Antibody variants against the RNA-binding protein KhpA

The target is the RNA-binding protein KhpA: MSAVVVDAVEHLVRGIVDNPDDVRVDLITSRRGRTVEVHVHPDDLGKVIGRGGRTATALRTLVAGIGGRGIRVDVVDTDQ

The starting antibody Fv, with heavy (HC) and light (LC) chains each numbered sequentially, is: VH: QVQLQESGPGLVKPSQTLSLTCSFSGFSLNTGVYGVGWIRQPSGKGLEWLAYIHYNDRIKYNPSLKSRLTISKDTSKNQVSLKITSVTAADTAVYFCARVELRVLDYWGQGTLVTVSS VL: DIQMTQSTSSLSASVGDRVTITCRASQRVGELVAWYQQKPGKAVKLLIYYADNLKSGVPSRFSGSGSGTDYTLTISSLQQEDFATYFCQQGNGIPWTFGQGTKLEIK

A model of the two together, with the target as the first chain:
């Protein structure tokens, strides 16, 4: 189940961005619960969030549909 | 309802360390993907972003001030602290803390004035 | 650093007017632009995030638009409580930066 979520998000994000080779998607489990972290090139951050936050919202809906409720989605730039 | 409140010393002498605390309620750094950031506004001037700290311990500093800034959190007390070392008159400002969600500052405190003066 | 420029520092208007405030970024910011309202002695309020999304609880007379480097806040029918200072902010690159602010005053 967790590998399916990561693969689905990774495929979608690679299709959206200009730098697909910089895309990394991780499922992080901690005492705070589960979070899908989407790592992208800094120039692609806006594409992954999307206008009005719509792309980020779609990613959250996808993750909820595959992995169930309670999985958070965070978009992390790679520029440190 | 989300609330944040800054507290600070009011007056700090040049060369000393300025310590600020943000106390917040209505959210925690244990839930969601929240962070807390610090912003300052010198009198009659614009807003300057200083730093944030995230739920997962990620920290970012304004590069122009990075060598003087330290941000930390106490998740159990719902507090985030900022220290600014070696202050000068240029550090006189109203200091705000704010909740961060996906690069947006969605709730702010009312601000606290810090004056750097001999 | 990404510079955010609000070309108008002060604007006079009357209740009922349509008001437009423009913000220009020195480079593309991926529509990661927010608009804030500041009144003396009060907490800063978020109005618009991600260029055009209205924050819950903000009156519908506020709207945002723009793409690339040019962004706009519009108040469709100005109310008495809307006299304040308005800032744009980009969240695309560190440091996050703000426009200089536009003070909206009663005519």
């Amino acid at each position: 189940m967790s590998a399916v979520v990561v693969d689905a998000v990774e495929h979608l994000v690679r299709g959206i961005v200009d730098n697909p080779d910089d895309v990394r998607v991780d499922l992080i489990t901690s005492r705070r619960g589960r979070t899908v972290e989407v790592h992208v090139h800094p120039d692609d951050l806006g594409k992954v969030i999307g206008r009005g936050g719509r792309t980020a919202t779609a990613l959250r809906t996808l993750v909820a549909g595959i992995g169930g409720r309670g999985i958070r989605v965070d978009v992390v730039d790679t520029d440190q | 309802q989300v609330q944040l409140q800054e507290s600070g010393p009011g007056l700090v002498k040049p060369s000393q360390t300025l310590s600020l605390t943000c106390s917040f309620s209505g959210f925690s750094l244990n839930t969601g993907v929240y962070g807390v950031g610090w912003i300052r506004q010198p009198s009659g001037k614009g807003l300057e972003w200083l730093a944030y700290i995230h739920y997962n311990d990620r920290i970012k500093y304004n590069p122009s001030l990075k060598s003087r800034l330290t941000i930390s959190k106490d998740t159990s007390k719902n507090q985030v602290s900022l220290k600014i070392t070696s202050v000068t008159a240029a550090d006189t400002a109203v200091y705000f803390c704010a909740r961060v969600e996906l690069r947006v500052l969605d709730y702010w405190g009312q601000g606290t004035l810090v004056t750097v003066s001999s | 650093d990404i510079q955010m420029t609000q070309s108008t520092s002060s604007l006079s208007a009357s209740v009922g007017d349509r008001v437009t405030i423009t913000c220009r970024a020195s480079q593309r910011v991926g529509e990661l632009v927010a608009w804030y309202q500041q009144k003396p002695g009060k907490a800063v309020k978020l109005l618009i995030y991600y260029a055009d999304n209205l924050k819950s609880g903000v009156p519908s007379r506020f709207s945002g638009s723009g793409s690339g480097t040019d962004y706009t806040l519009t108040i469709s029918s100005l109310q008495q409580e809307d006299f304040a200072t308005y800032f744009c902010q980009q969240g695309n690159g560190i440091p996050w930066t703000f426009g200089q602010g536009t003070k909206l005053e009663i005519k």

Every structure and effect described here is a computed prediction, and none has been confirmed by experiment.

The first mutant pairs HC Y55H with LC D52G, and per the model it probably lowers affinity for the target. Neither it nor the starting design can be placed reliably on KhpA, so contacts cannot explain the drop, and we cannot separate the two mutations. The starting design remains the incumbent, our best so far.

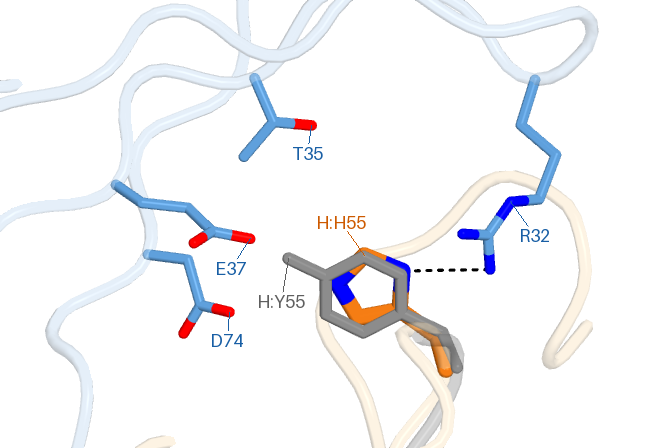
HC Y55H is shown with the old side chain gray, the new one orange, and target Arg32, Thr35, Glu37 and Asp74 blue. Only one of the repeated predictions is pictured each time, with dashes for its possible hydrogen bonds; a bond that most other predictions lack is treated as absent in the text.

Swapping in LC Y50T is expected to leave the antibody about as good a binder. The threonine rests against target Gly46, but the incumbent's placement is too uncertain to tell us what the tyrosine does. The mutation is not kept.

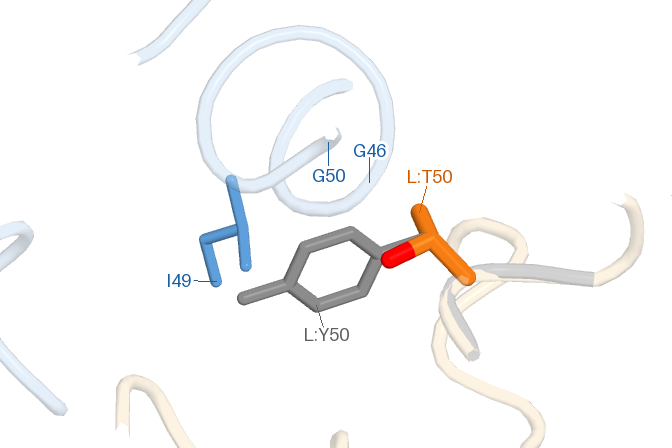
LC Y50T is shown with target Gly46, Ile49 and Gly50.

The next change is LC G93R, and the predicted hold on the target is far tighter. The antibody now takes a definite position, with the arginine lying against target Pro42 and forming a salt bridge to Asp43. Glycine has no side chain to offer this helix, so the new charge pair plausibly anchors the third LC loop. This mutant becomes the incumbent.

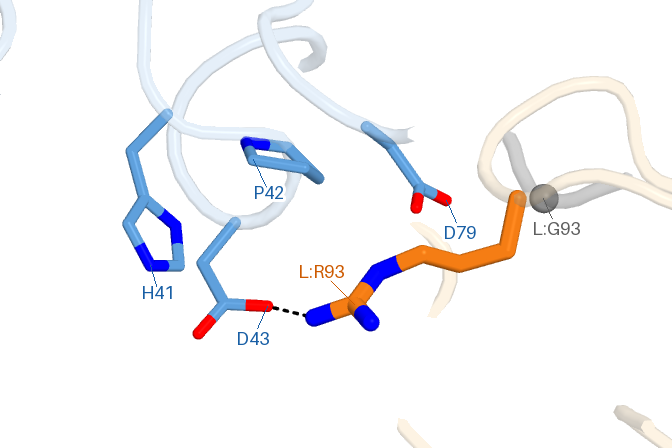
LC G93R is shown with target His41, Pro42, Asp43 and Asp79.

For LC R93Q, the takeaway is that modelled binding deteriorates sharply. Glutamine gives up target Pro42 and Asp43 and only grazes Asp79. Contacts with target Arg32 and Arg60 also go, and new ones with Asp77 and Asp79 do not compensate. Polarity alone seems insufficient without arginine's charge and reach, so LC Arg93 stays.

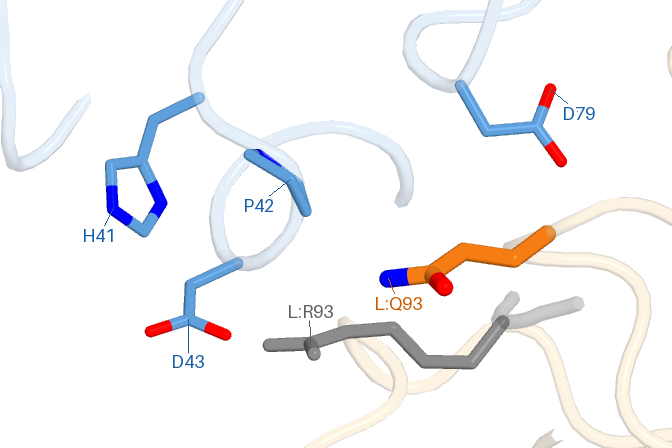
LC R93Q is shown with target His41, Pro42, Asp43 and Asp79.

With LC D52Y, computed binding falls below the incumbent's. The aspartate packs against target Arg51 and forms salt bridges with both Arg51 and Arg54, whereas tyrosine merely brushes Arg51. Contacts with target Arg60 and Gly46 disappear too. This basic patch appears to prefer an acidic partner, and we keep the aspartate.

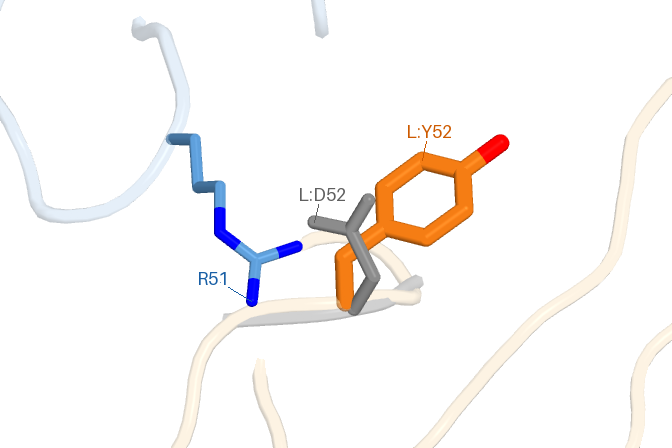
LC D52Y is shown with target Arg51.

The HC N56K mutant is predicted to lose much of its affinity. Asparagine hydrogen-bonds to target Glu37, and with lysine the complex no longer has a dependable arrangement. We might expect lysine to pair with glutamate, but the site may need the geometry of a short amide. The asparagine stays.

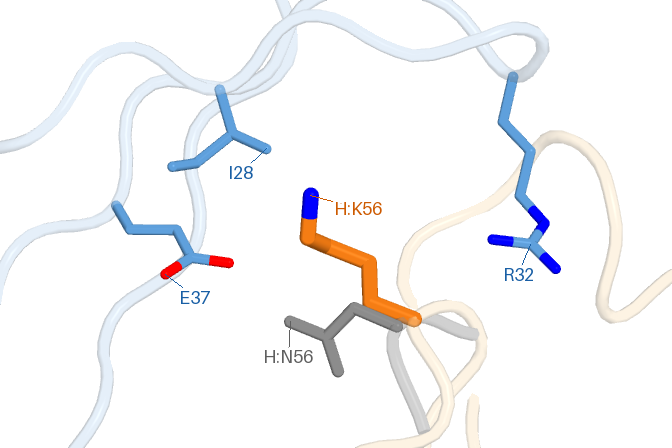
HC N56K is shown with target Ile28, Arg32 and Glu37.

Per the model, HC G32M probably lowers affinity a great deal. The glycine backbone hydrogen-bonds to target Arg72, while methionine finds no lasting contact. HC Asn30 also loses its bond to target Arg32, and the third HC loop loses contacts with target Arg60. A side chain here may disturb the first HC loop's fit, and the mutant is dropped.

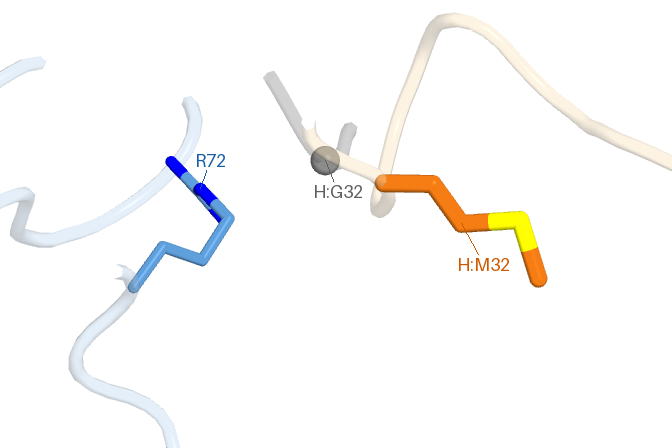
HC G32M is shown with target Arg72.

Swapping in HC G32H is expected to make a much weaker binder. Histidine scarcely reaches target Arg72, and the backbone bond is gone. HC Arg58 gains a salt bridge to target Asp74, but links to target Arg32 and Arg54 break. Two chemically different replacements both do badly, suggesting that glycine's small size or backbone freedom matters. Glycine stays.

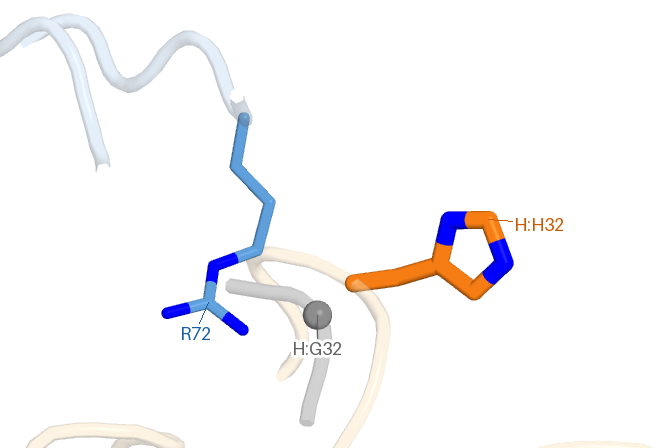
HC G32H is shown with target Arg72.

The next change is HC R103M, and the predicted hold is tighter. Methionine keeps arginine's packing against target Leu45 but gives up the salt bridge to Asp77. Meanwhile HC Leu102 gains packing on target Ile49, HC Arg58 pairs with target Asp74, and the HC Asn30 backbone bonds to target Arg72. A nonpolar side chain may suit this hydrophobic patch and let neighboring loops settle. The new incumbent carries HC R103M alongside LC G93R.

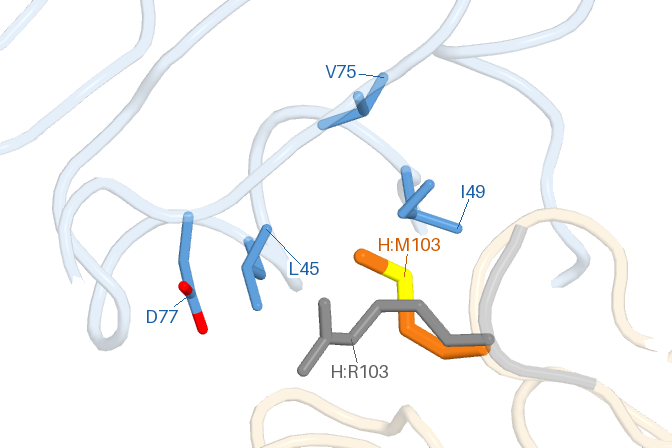
HC R103M is shown with target Leu45, Ile49, Val75 and Asp77.

For LC L32Y, the takeaway is that modelled binding deteriorates severely. Leucine nestles against target Leu45, Gly46 and Ile49, and with tyrosine the antibody cannot be placed with confidence. The larger ring and its hydroxyl probably fit this nonpolar helix face poorly. We keep leucine.

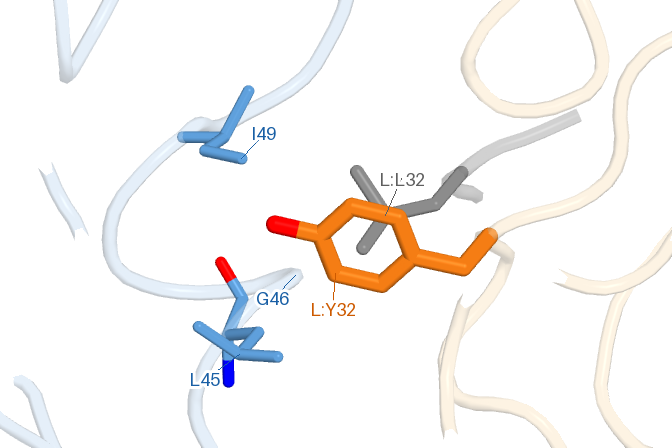
LC L32Y is shown with target Leu45, Gly46 and Ile49.

With HC Y52N and HC K60R together, computed binding improves over the incumbent. HC position 52 has no consistent target contact before or after. HC Lys60 bonds to the backbone of target Asp79 and leans on Gln80, whereas arginine forms a salt bridge with target Asp77. HC Tyr55 also gains packing on target Asp74, while HC Arg58 loses a bridge to target Glu37. The new charge pair is a tempting explanation, but neither mutation is tested alone. Both join the incumbent.

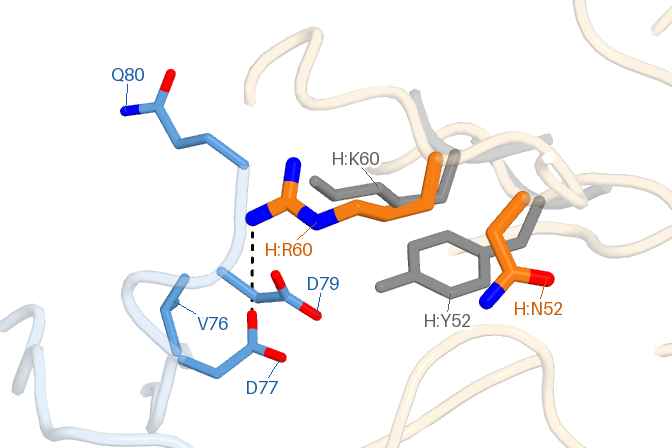
HC K60R and HC Y52N are shown with target Val76, Asp77, Asp79 and Gln80.

Per the model, LC Y50H probably leaves affinity about unchanged. Tyrosine covers target Ile49, Gly52 and Gly53 and shares a backbone hydrogen bond with Gly52, while histidine retains only Ile49. HC Glu101 loses its bridge to target Arg60, and HC Leu102 parts from target Asp74 and Val75. New contacts may offset this, as HC His54 bonds to target Asp77 and LC Tyr49 meets target Gly52. The incumbent stands.

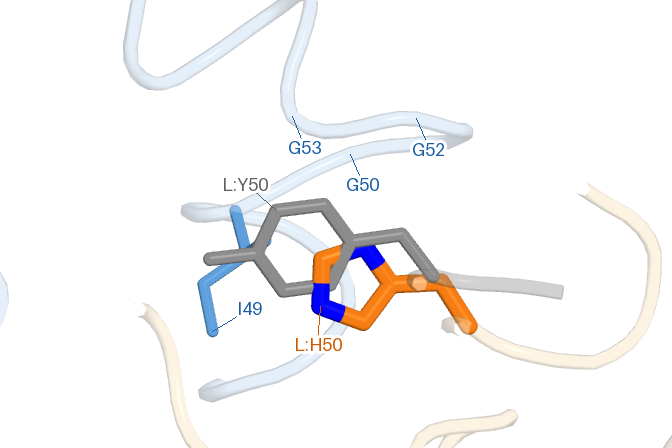
LC Y50H is shown with target Ile49, Gly50, Gly52 and Gly53.

Swapping in HC Y55T is expected to leave a far weaker binder. Its backbone bond to target Arg32 survives, but tyrosine's hydrogen bond and packing with target Asp74 do not. HC Leu102 also leaves that aspartate, and LC Tyr50 loses packing on target Gly52. Threonine has a hydroxyl too, but is presumably too short to deliver it. Tyrosine stays.

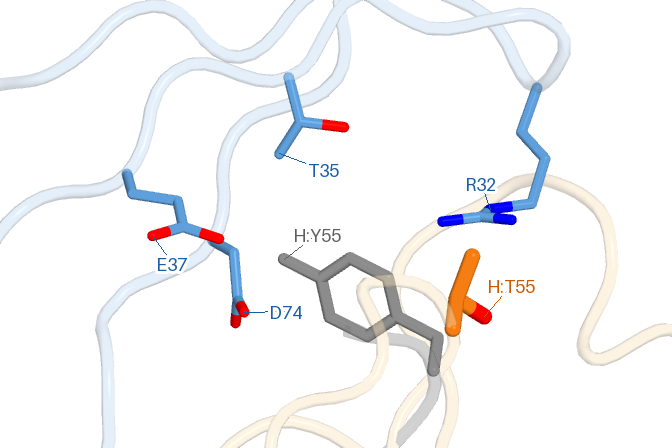
HC Y55T is shown with target Arg32, Thr35, Glu37 and Asp74.

The next changes are HC R58L and LC N92W, and the predicted hold is far looser. HC Arg58 bridges to target Asp74 and rests on Val76, while leucine only skims Val76 and Gln80. The tryptophan spreads across target Pro42 through Gly46, where asparagine makes only glancing contact, but LC Arg93 loses its packing on Pro42. The lost charge, crowding by the ring, or both could be responsible. Neither mutation is kept.

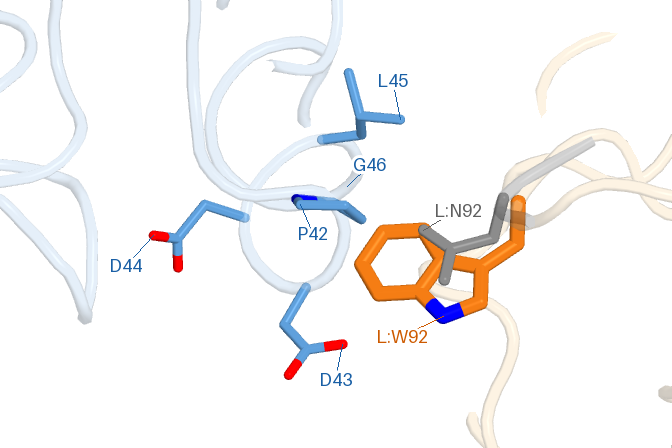
LC N92W is shown with target Pro42, Asp43, Asp44, Leu45 and Gly46.

For LC L32R, the takeaway is that modelled binding deteriorates greatly. Leucine's fit against target Leu45, Gly46 and Ile49 again gives way to an uncertain placement. Arginine and tyrosine are both larger and more polar than leucine, so we infer that this spot prefers a compact hydrophobic side chain. Leucine stays.

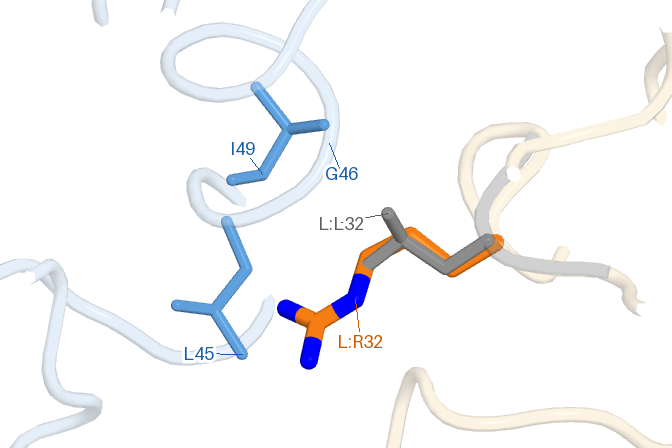
LC L32R is shown with target Leu45, Gly46 and Ile49.

With HC L102V and LC Y50N together, computed binding falls far below the incumbent's. Valine keeps target Ile49 but loses leucine's contacts with Asp74 and Val75. Asparagine hardly meets Ile49 and gives up target Gly52 and Gly53. HC Met103 and LC Leu32 also lose target Ile49, and the bridge to target Arg60 breaks. Shrinking both side chains may loosen the whole hydrophobic cluster, though we cannot apportion the effect. The incumbent stands.

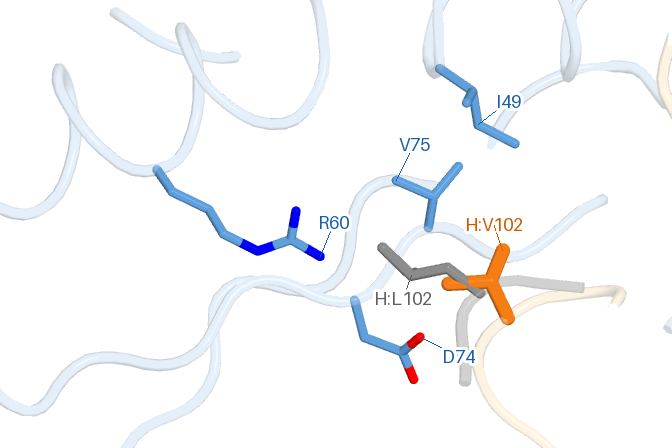
HC L102V is shown with target Ile49, Arg60, Asp74 and Val75.

The best design overall carries LC G93R, HC R103M, HC Y52N and HC K60R, and is predicted to bind far better than the start, with a confidently modelled interface. Its sequence is: VH: QVQLQESGPGLVKPSQTLSLTCSFSGFSLNTGVYGVGWIRQPSGKGLEWLANIHYNDRIRYNPSLKSRLTISKDTSKNQVSLKITSVTAADTAVYFCARVELMVLDYWGQGTLVTVSS VL: DIQMTQSTSSLSASVGDRVTITCRASQRVGELVAWYQQKPGKAVKLLIYYADNLKSGVPSRFSGSGSGTDYTLTISSLQQEDFATYFCQQGNRIPWTFGQGTKLEIK

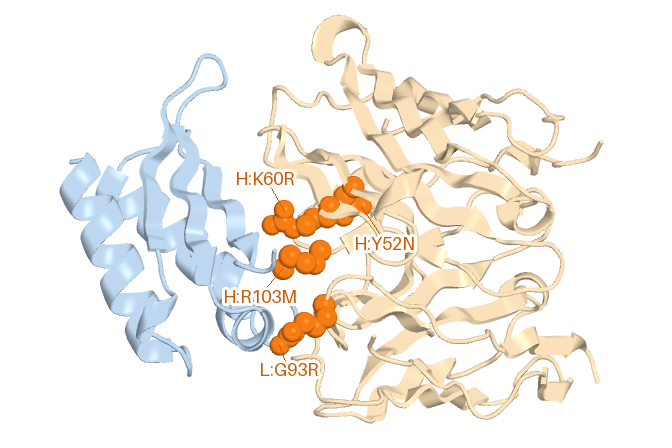
The final complex is shown with the target pale blue, the binder pale orange, and side chains that differ from the start as orange spheres.

What does KhpA want from a binder? The predictions favor nonpolar side chains around target Leu45, Gly46 and Ile49. In the final design LC Leu32, HC Leu102, HC Met103 and LC Tyr50 all converge on Ile49, although histidine serves about as well at LC position 50.

Around this center, they favor complementary charges: LC Arg93 for target Asp43, the largest modelled gain, and LC Asp52 for target Arg51 and Arg54. HC Arg58 and HC Arg60 meet target Asp74 and Asp77, though each is tested only in a double mutant. They also favor well-placed hydrogen bonds, from the long aromatic HC Tyr55 to target Asp74, the short amide of HC Asn56 to target Glu37, and the backbone of HC Gly32 to target Arg72.

The predictions argue against bulk at HC position 32, large polar residues at LC position 32, lysine at HC position 56, a short side chain at HC position 55, and removing the charge at LC position 52 or 93. They also disfavor shrinking HC Leu102 and LC Tyr50 together, or combining HC R58L with LC N92W despite the tryptophan's broader contact.